# A nanobody against a peroxiredoxin's loop and strand

How does one binder cover greasy side chains, polar backbone and a positive charge, all close together? That is the problem posed by this site on a thioredoxin-dependent peroxiredoxin from the Bacteroidota/Chlorobiota group. The binder is a 125-residue nanobody, with residues numbered sequentially along each chain. Every structure here is predicted, and every effect comes from comparing modelled interfaces, with nothing measured.

Target: MKISIGMTIPEFSLQNQTGECVYSSSFYGKKTVLFFYPKDDTFLCTKEACSFRDHYQEFIKHNIQVIGISSDSMDSHQSFIKKNSLPYPLLSDESSKVREIMGIPNGLFGLLPGRVTFCIDEHGIIKYIFNSSFSADNHVNEALRVFDII

Starting nanobody: EVQLLESGGGLVQPGGSLRLSCAASGRTSNIYAMGWFRQAPGKGREFVATIVWSTGITYYGDSVKGRFTISRDNSKNTAYLQMNSLRAEDTAVYYCAAEVRVYRGPGDFDYEHYWGQGTQVTVSS

At the start, the target's L108, F109 and L111 lie against the nanobody's CDR loops and framework, and binder E99 hydrogen-bonds to the backbone of that target loop. CDR3 also reaches target N131, on a strand, and forms salt bridges with target K2. All swaps are in the binder, and each mutant is built from the running best and compared with it.

## Aromatic rings in CDR1 and CDR3

Q: What does G35F do in CDR1?

A: The calculation disfavors it. Binder G35 only grazes target F109, and with phenylalanine there the complex cannot be modelled reliably. There may be no room for a ring.

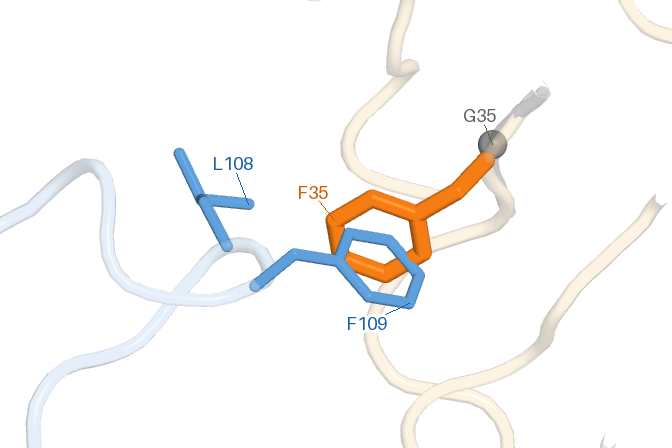
G35F laid onto the earlier design's pose near target L108 and F109, with the old side chain gray, the new one orange and target residues blue. Only one of the repeated predictions is pictured each time, with dashes for its possible hydrogen bonds; the description keeps to bonds found in a majority of the models.

Q: How does F109R fare in CDR3?

A: Predicted affinity is lower. The binder's F109 rests against target N131, whereas the arginine mutant has no dependable placement. A long, charged side chain may suit this spot less than a flat ring.

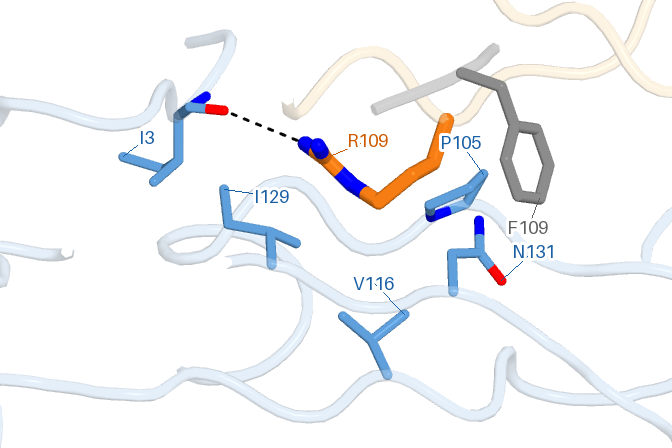
F109R with target I3, P105, I129 and N131.

Q: What if Y32F removes a hydroxyl from CDR1?

A: It is a predicted gain, and becomes the running best. Either ring lies against target L108 and F134, and binder R104 now also touches target K2. Shedding the hydroxyl may suit these greasy neighbors, though the local contacts do not show why.

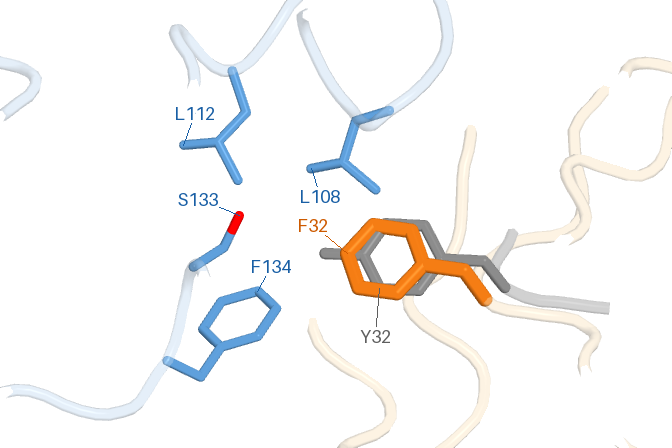
Y32F with target L108, L112, S133 and F134.

Q: What comes of Y59I, F109W and Y111L together?

A: The trio is predicted to be damaging. Binder Y59 covered target L108, binder F109 met target N131, and binder Y111 lay along target P105, N106 and G107. The mutant's pose is too uncertain to read, and no single swap can be blamed.

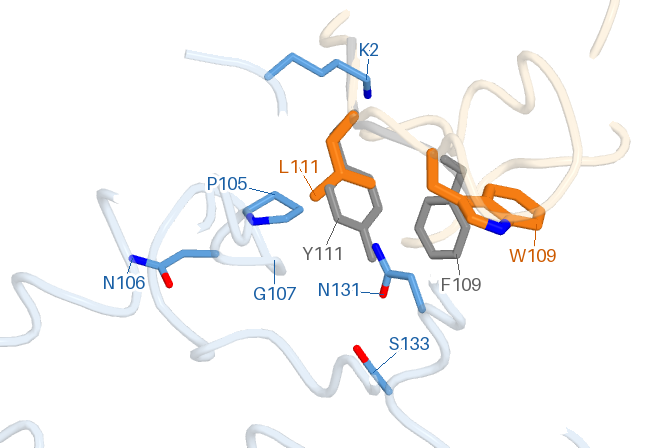
F109W and Y111L with target P105, N106, G107 and N131.

Q: What happens when F32N puts an amide in CDR1?

A: It is predicted to be tolerated, with no real change, and F32 stays. Asparagine merely brushes target L108 and gives up target F134. The ring appears dispensable in this design, despite its contacts.

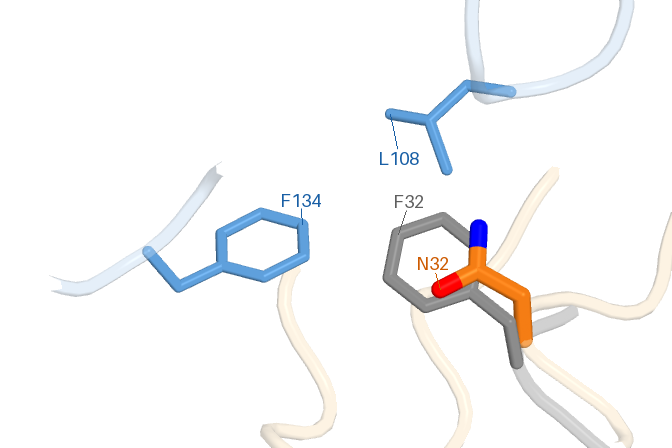
F32N with target L108 and F134.

## CDR3 and the target strand

Q: How do A98I and G107A work as a pair?

A: They bring a large predicted gain, and both enter the running best. Binder G107 already shared a backbone hydrogen bond with target N131. Alanine keeps it and adds contact with target F130, plausibly while stiffening the loop. Binder residue 98 only skims target F109 before and after, while binder T50 picks up target L108. This mutant alone cannot divide the credit.

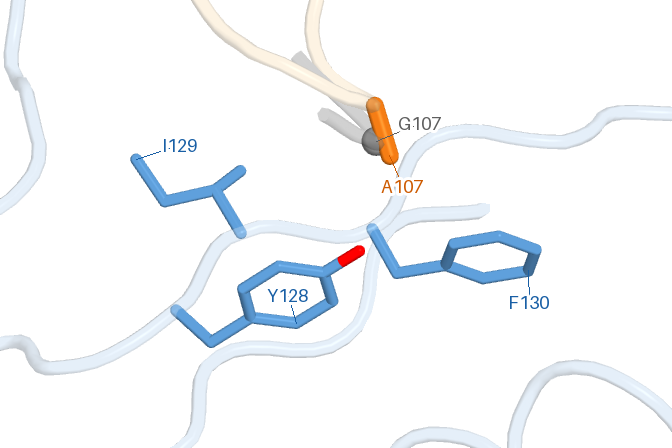
G107A with target Y128, I129 and F130.

Q: What does the bulkier A107W do?

A: Predicted affinity drops. Tryptophan keeps both the contact with target F130 and the backbone bond to target N131, so the contacts do not explain the loss. A methyl group may be all this position can use.

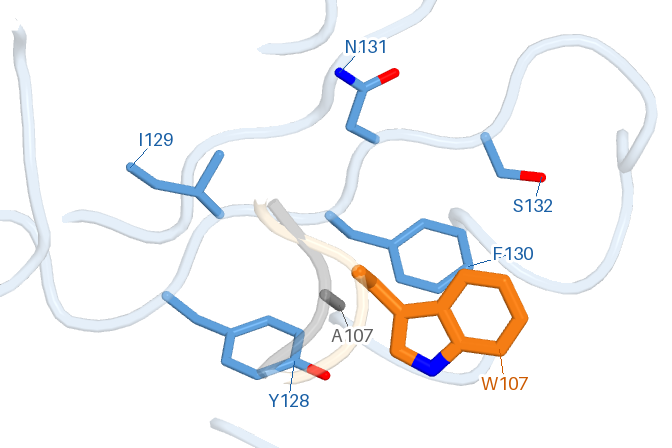
A107W with target Y128, I129, F130, N131 and S132.

## Around the target's phenylalanines and N131

Q: What is the effect of I57R with H113Y?

A: The calculation strongly disfavors the pair. In CDR2, binder I57 lightly touched target F134, and arginine finds no lasting partner. Binder residue 113 meets target F109 as either histidine or tyrosine. These small differences do not account for so large a loss.

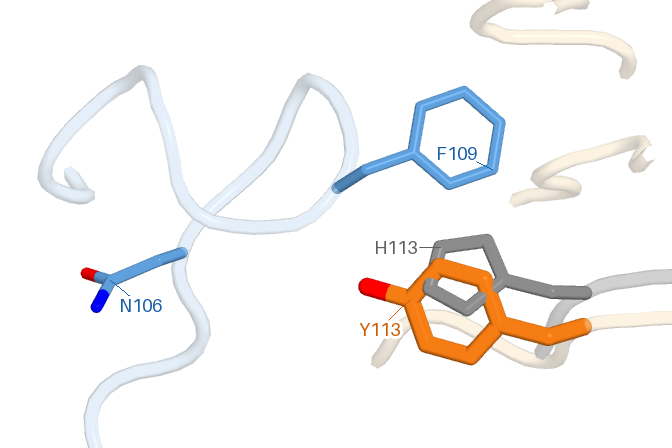
H113Y with target N106 and F109.

Q: How does F109H, a smaller and more polar ring, fare?

A: It is predicted to be very damaging. In the running best, binder F109 both touches target N131 and hydrogen-bonds to it through its own backbone. Histidine keeps only the touch. Binder A107 shifts from target F130 to I129 and loses its backbone bond to N131, and binder R104 no longer rests on target K2. The loop seems to slip along the strand.

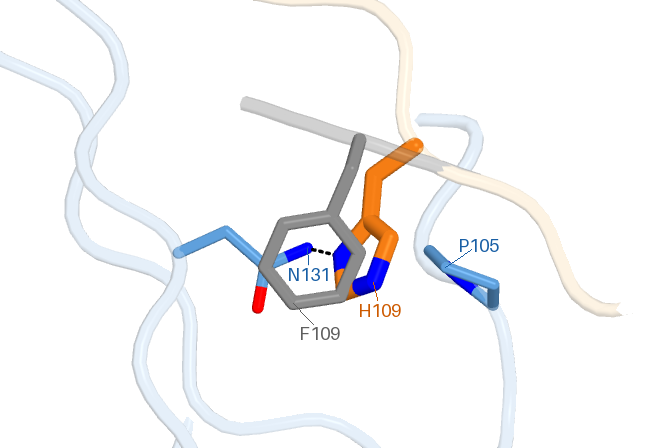
F109H with target P105 and N131.

Q: What if I98A restores the original alanine?

A: This is a predicted loss, so isoleucine does contribute to the earlier pair's gain. Both residues make only glancing contact with target F109. Isoleucine may instead support the base of CDR3, which interface contacts would not reveal.

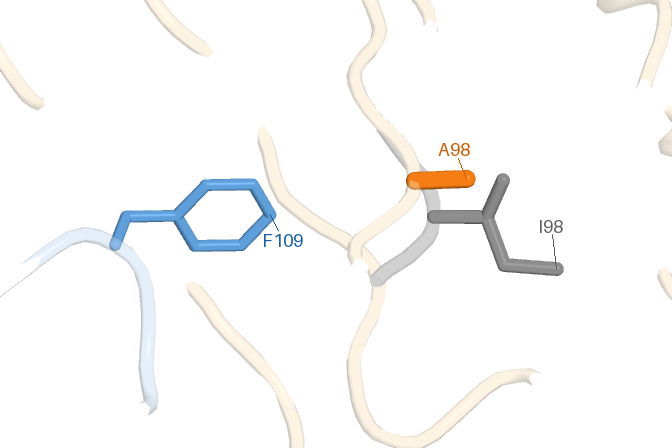
I98A with target F109.

Q: What does I57R do alongside F109H?

A: Predicted affinity is much lower. Binder R57 again has no stable partner. Binder H109 touches target N131 and bonds to its backbone, but binder A107 loses its hold on target F130 and N131, and binder R104 its packing with target K2. The same losses occur with F109H alone.

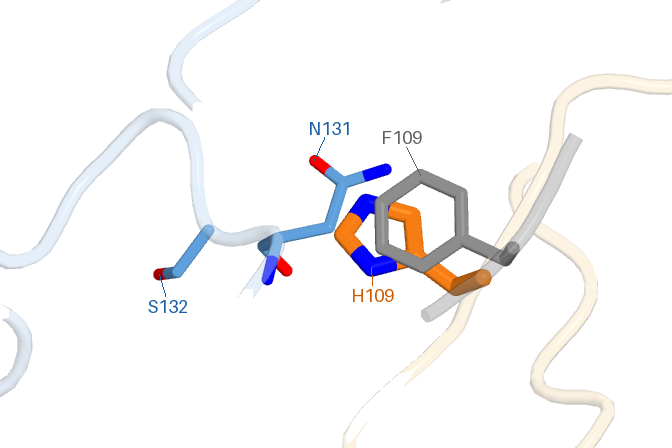
F109H with target N131 and S132.

Q: What happens when F32D brings a negative charge to CDR1?

A: A large predicted loss follows. Binder F32 by now lies against target G107, L108, S133 and F134, while aspartate just grazes L108 and F134. Binder A33 gains target F109, but binder E99 loses contact with target G107, and binder D108 with target I129. Since neutral asparagine was tolerated, albeit in an earlier design, the likely problem is charge beside a greasy patch.

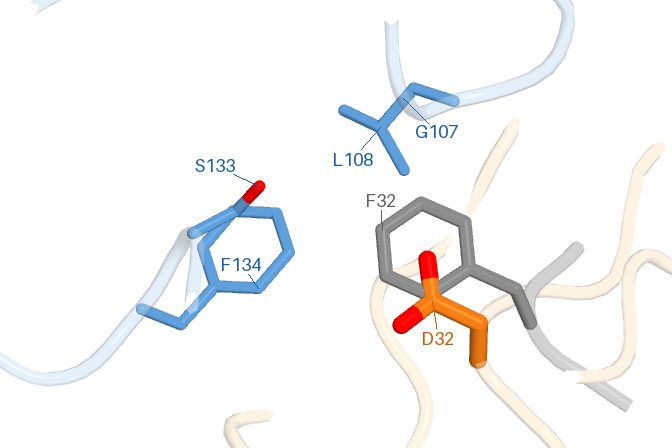
F32D with target G107, L108, S133 and F134.

Q: What does I57R do by itself?

A: It is disfavored by the calculation. The light touch on target F134 goes, and binder T50 loses target L108. The loss is smaller than with H113Y added, suggesting that the tyrosine carried its own cost.

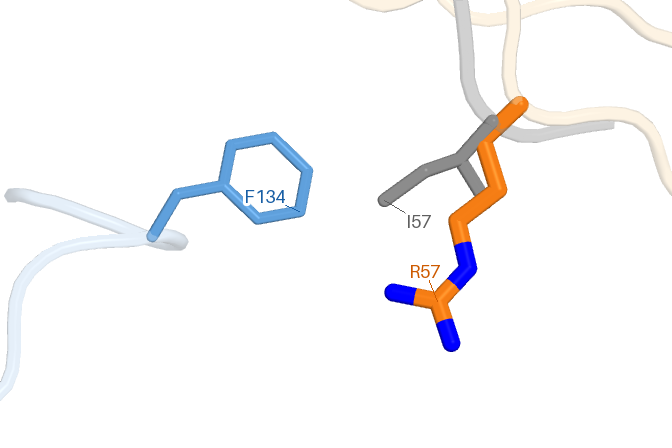
I57R with target F134.

Q: What about I57R, F109H and H113Y combined?

A: The predicted loss is large. These binder positions previously met target F134, N131 and F109, respectively, but the mutant cannot be placed with any certainty. That agrees with the earlier mutants containing these swaps, without revealing each one's share.

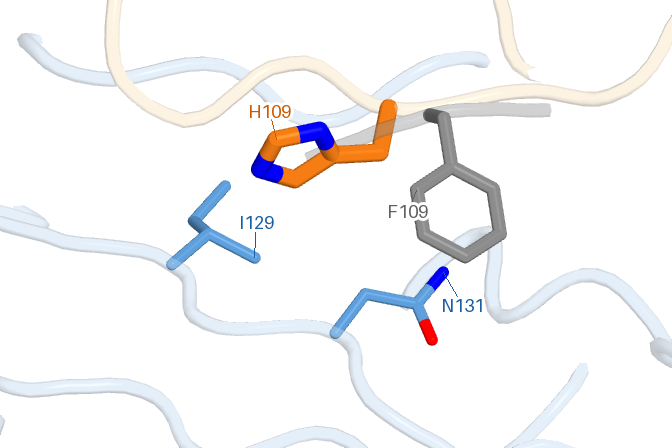
F109H with target I129 and N131.

## CDR3 beside P105, K2 and N131

Q: What follows from Y111N?

A: Predicted affinity falls sharply. Binder Y111 spans target P105, N106 and G107, and with asparagine no trustworthy pose emerges. Proline and glycine offer a shallow surface that suits a broad ring, and a short amide probably cannot cover it.

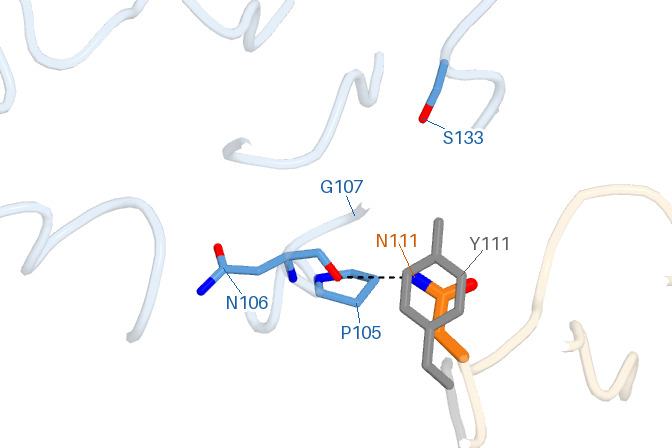
Y111N with target P105, N106, G107 and S133.

Q: How do I57R, R104V and D110M fare together?

A: The set is predicted to be advantageous, and all of it passes into the running best. Binder R104 hydrogen-bonded to the backbone of target G103 but held its positive charge close to target K2. Valine gives up that bond and touches K2 without the repulsion. Binder M110 trades aspartate's salt bridge for packing against target K2 and P105, which makes sense because much of a lysine side chain is hydrocarbon.

Elsewhere, binder P106 gains target I5 and binder D108 hydrogen-bonds to target N131. Binder R57 still finds no partner, and binder T50 again loses target L108. As I57R alone was a predicted loss, the gain probably comes from one or both CDR3 swaps.

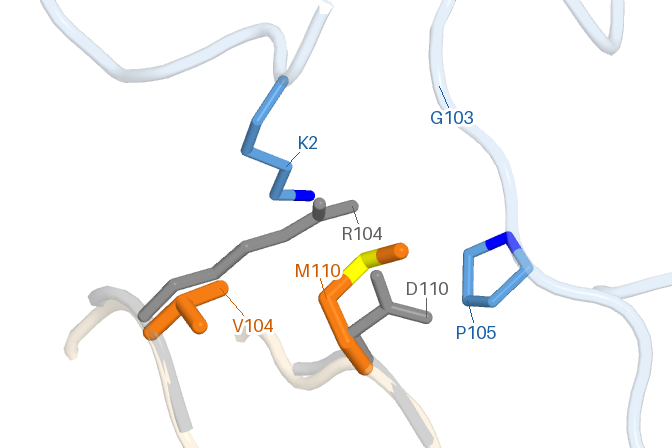
R104V and D110M with target K2, G103 and P105.

Q: What does F109H do in this background?

A: Here it is favored by the calculation and becomes the running best. Histidine keeps both the contact and the backbone hydrogen bond that phenylalanine made with target N131, and binder D108 now also nestles against N131. Unlike in the earlier histidine mutants, binder A107 stays bonded to the strand. Perhaps V104 and M110 settle the loop enough to accommodate the smaller ring.

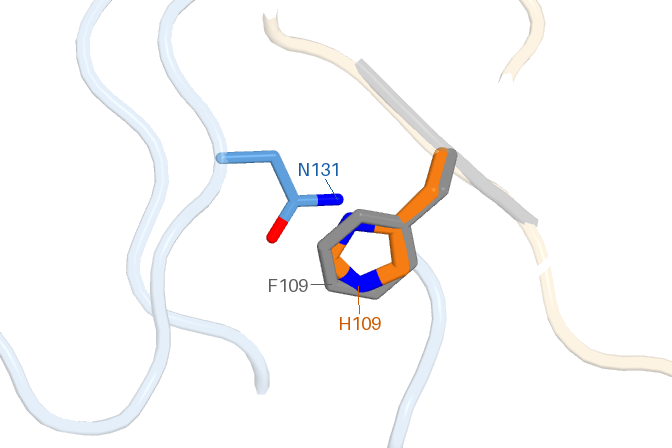
F109H with target N131.

## What this target wants

That mutant is the overall best, carrying Y32F, I57R, A98I, R104V, G107A, F109H and D110M. Its modelled interface is confident, and its predicted affinity is far higher than the starting nanobody's.

Final nanobody: EVQLLESGGGLVQPGGSLRLSCAASGRTSNIFAMGWFRQAPGKGREFVATIVWSTGRTYYGDSVKGRFTISRDNSKNTAYLQMNSLRAEDTAVYYCAIEVRVYVGPADHMYEHYWGQGTQVTVSS

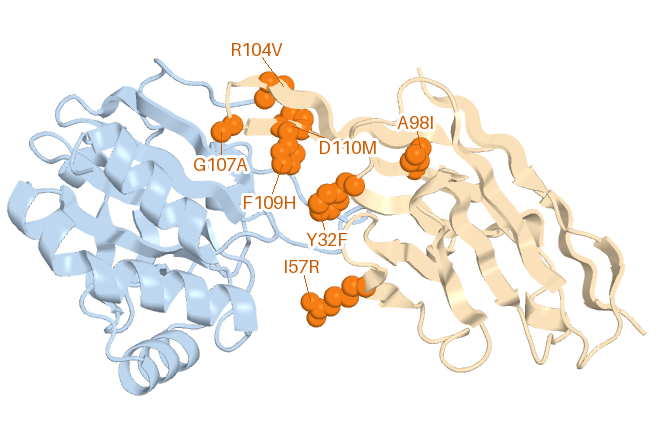
The whole final complex, with the target pale blue, the binder pale orange and side chains that differ from the start as orange spheres.

The predictions favor a largely nonpolar cradle for the target's L108, F109 and L111. Binder F32, F37, F47, T50, V52, Y59, A97 and H113 provide it, while binder E99 hydrogen-bonds to the loop's backbone. Most of these were never varied alone, so their roles are read from contacts. The calculation prefers an uncharged residue at binder position 32, isoleucine over alanine at 98, and tyrosine over asparagine at 111, against target P105 to G107.

Along the target strand, the predictions favor a small alanine at binder position 107, backbone-bonded to target N131, and a compact ring at 109. Histidine is preferred there only in the design carrying V104 and M110. Around target K2, the favored arrangement combines those nonpolar side chains with a salt bridge from binder D108.

The swaps to avoid, by prediction, are bulky rings at binder positions 35 and 107, aspartate at 32, arginine at 109 and probably tyrosine at 113. Arginine at 57 is also disfavored on its own, and seems to remain in the final design only as a passenger.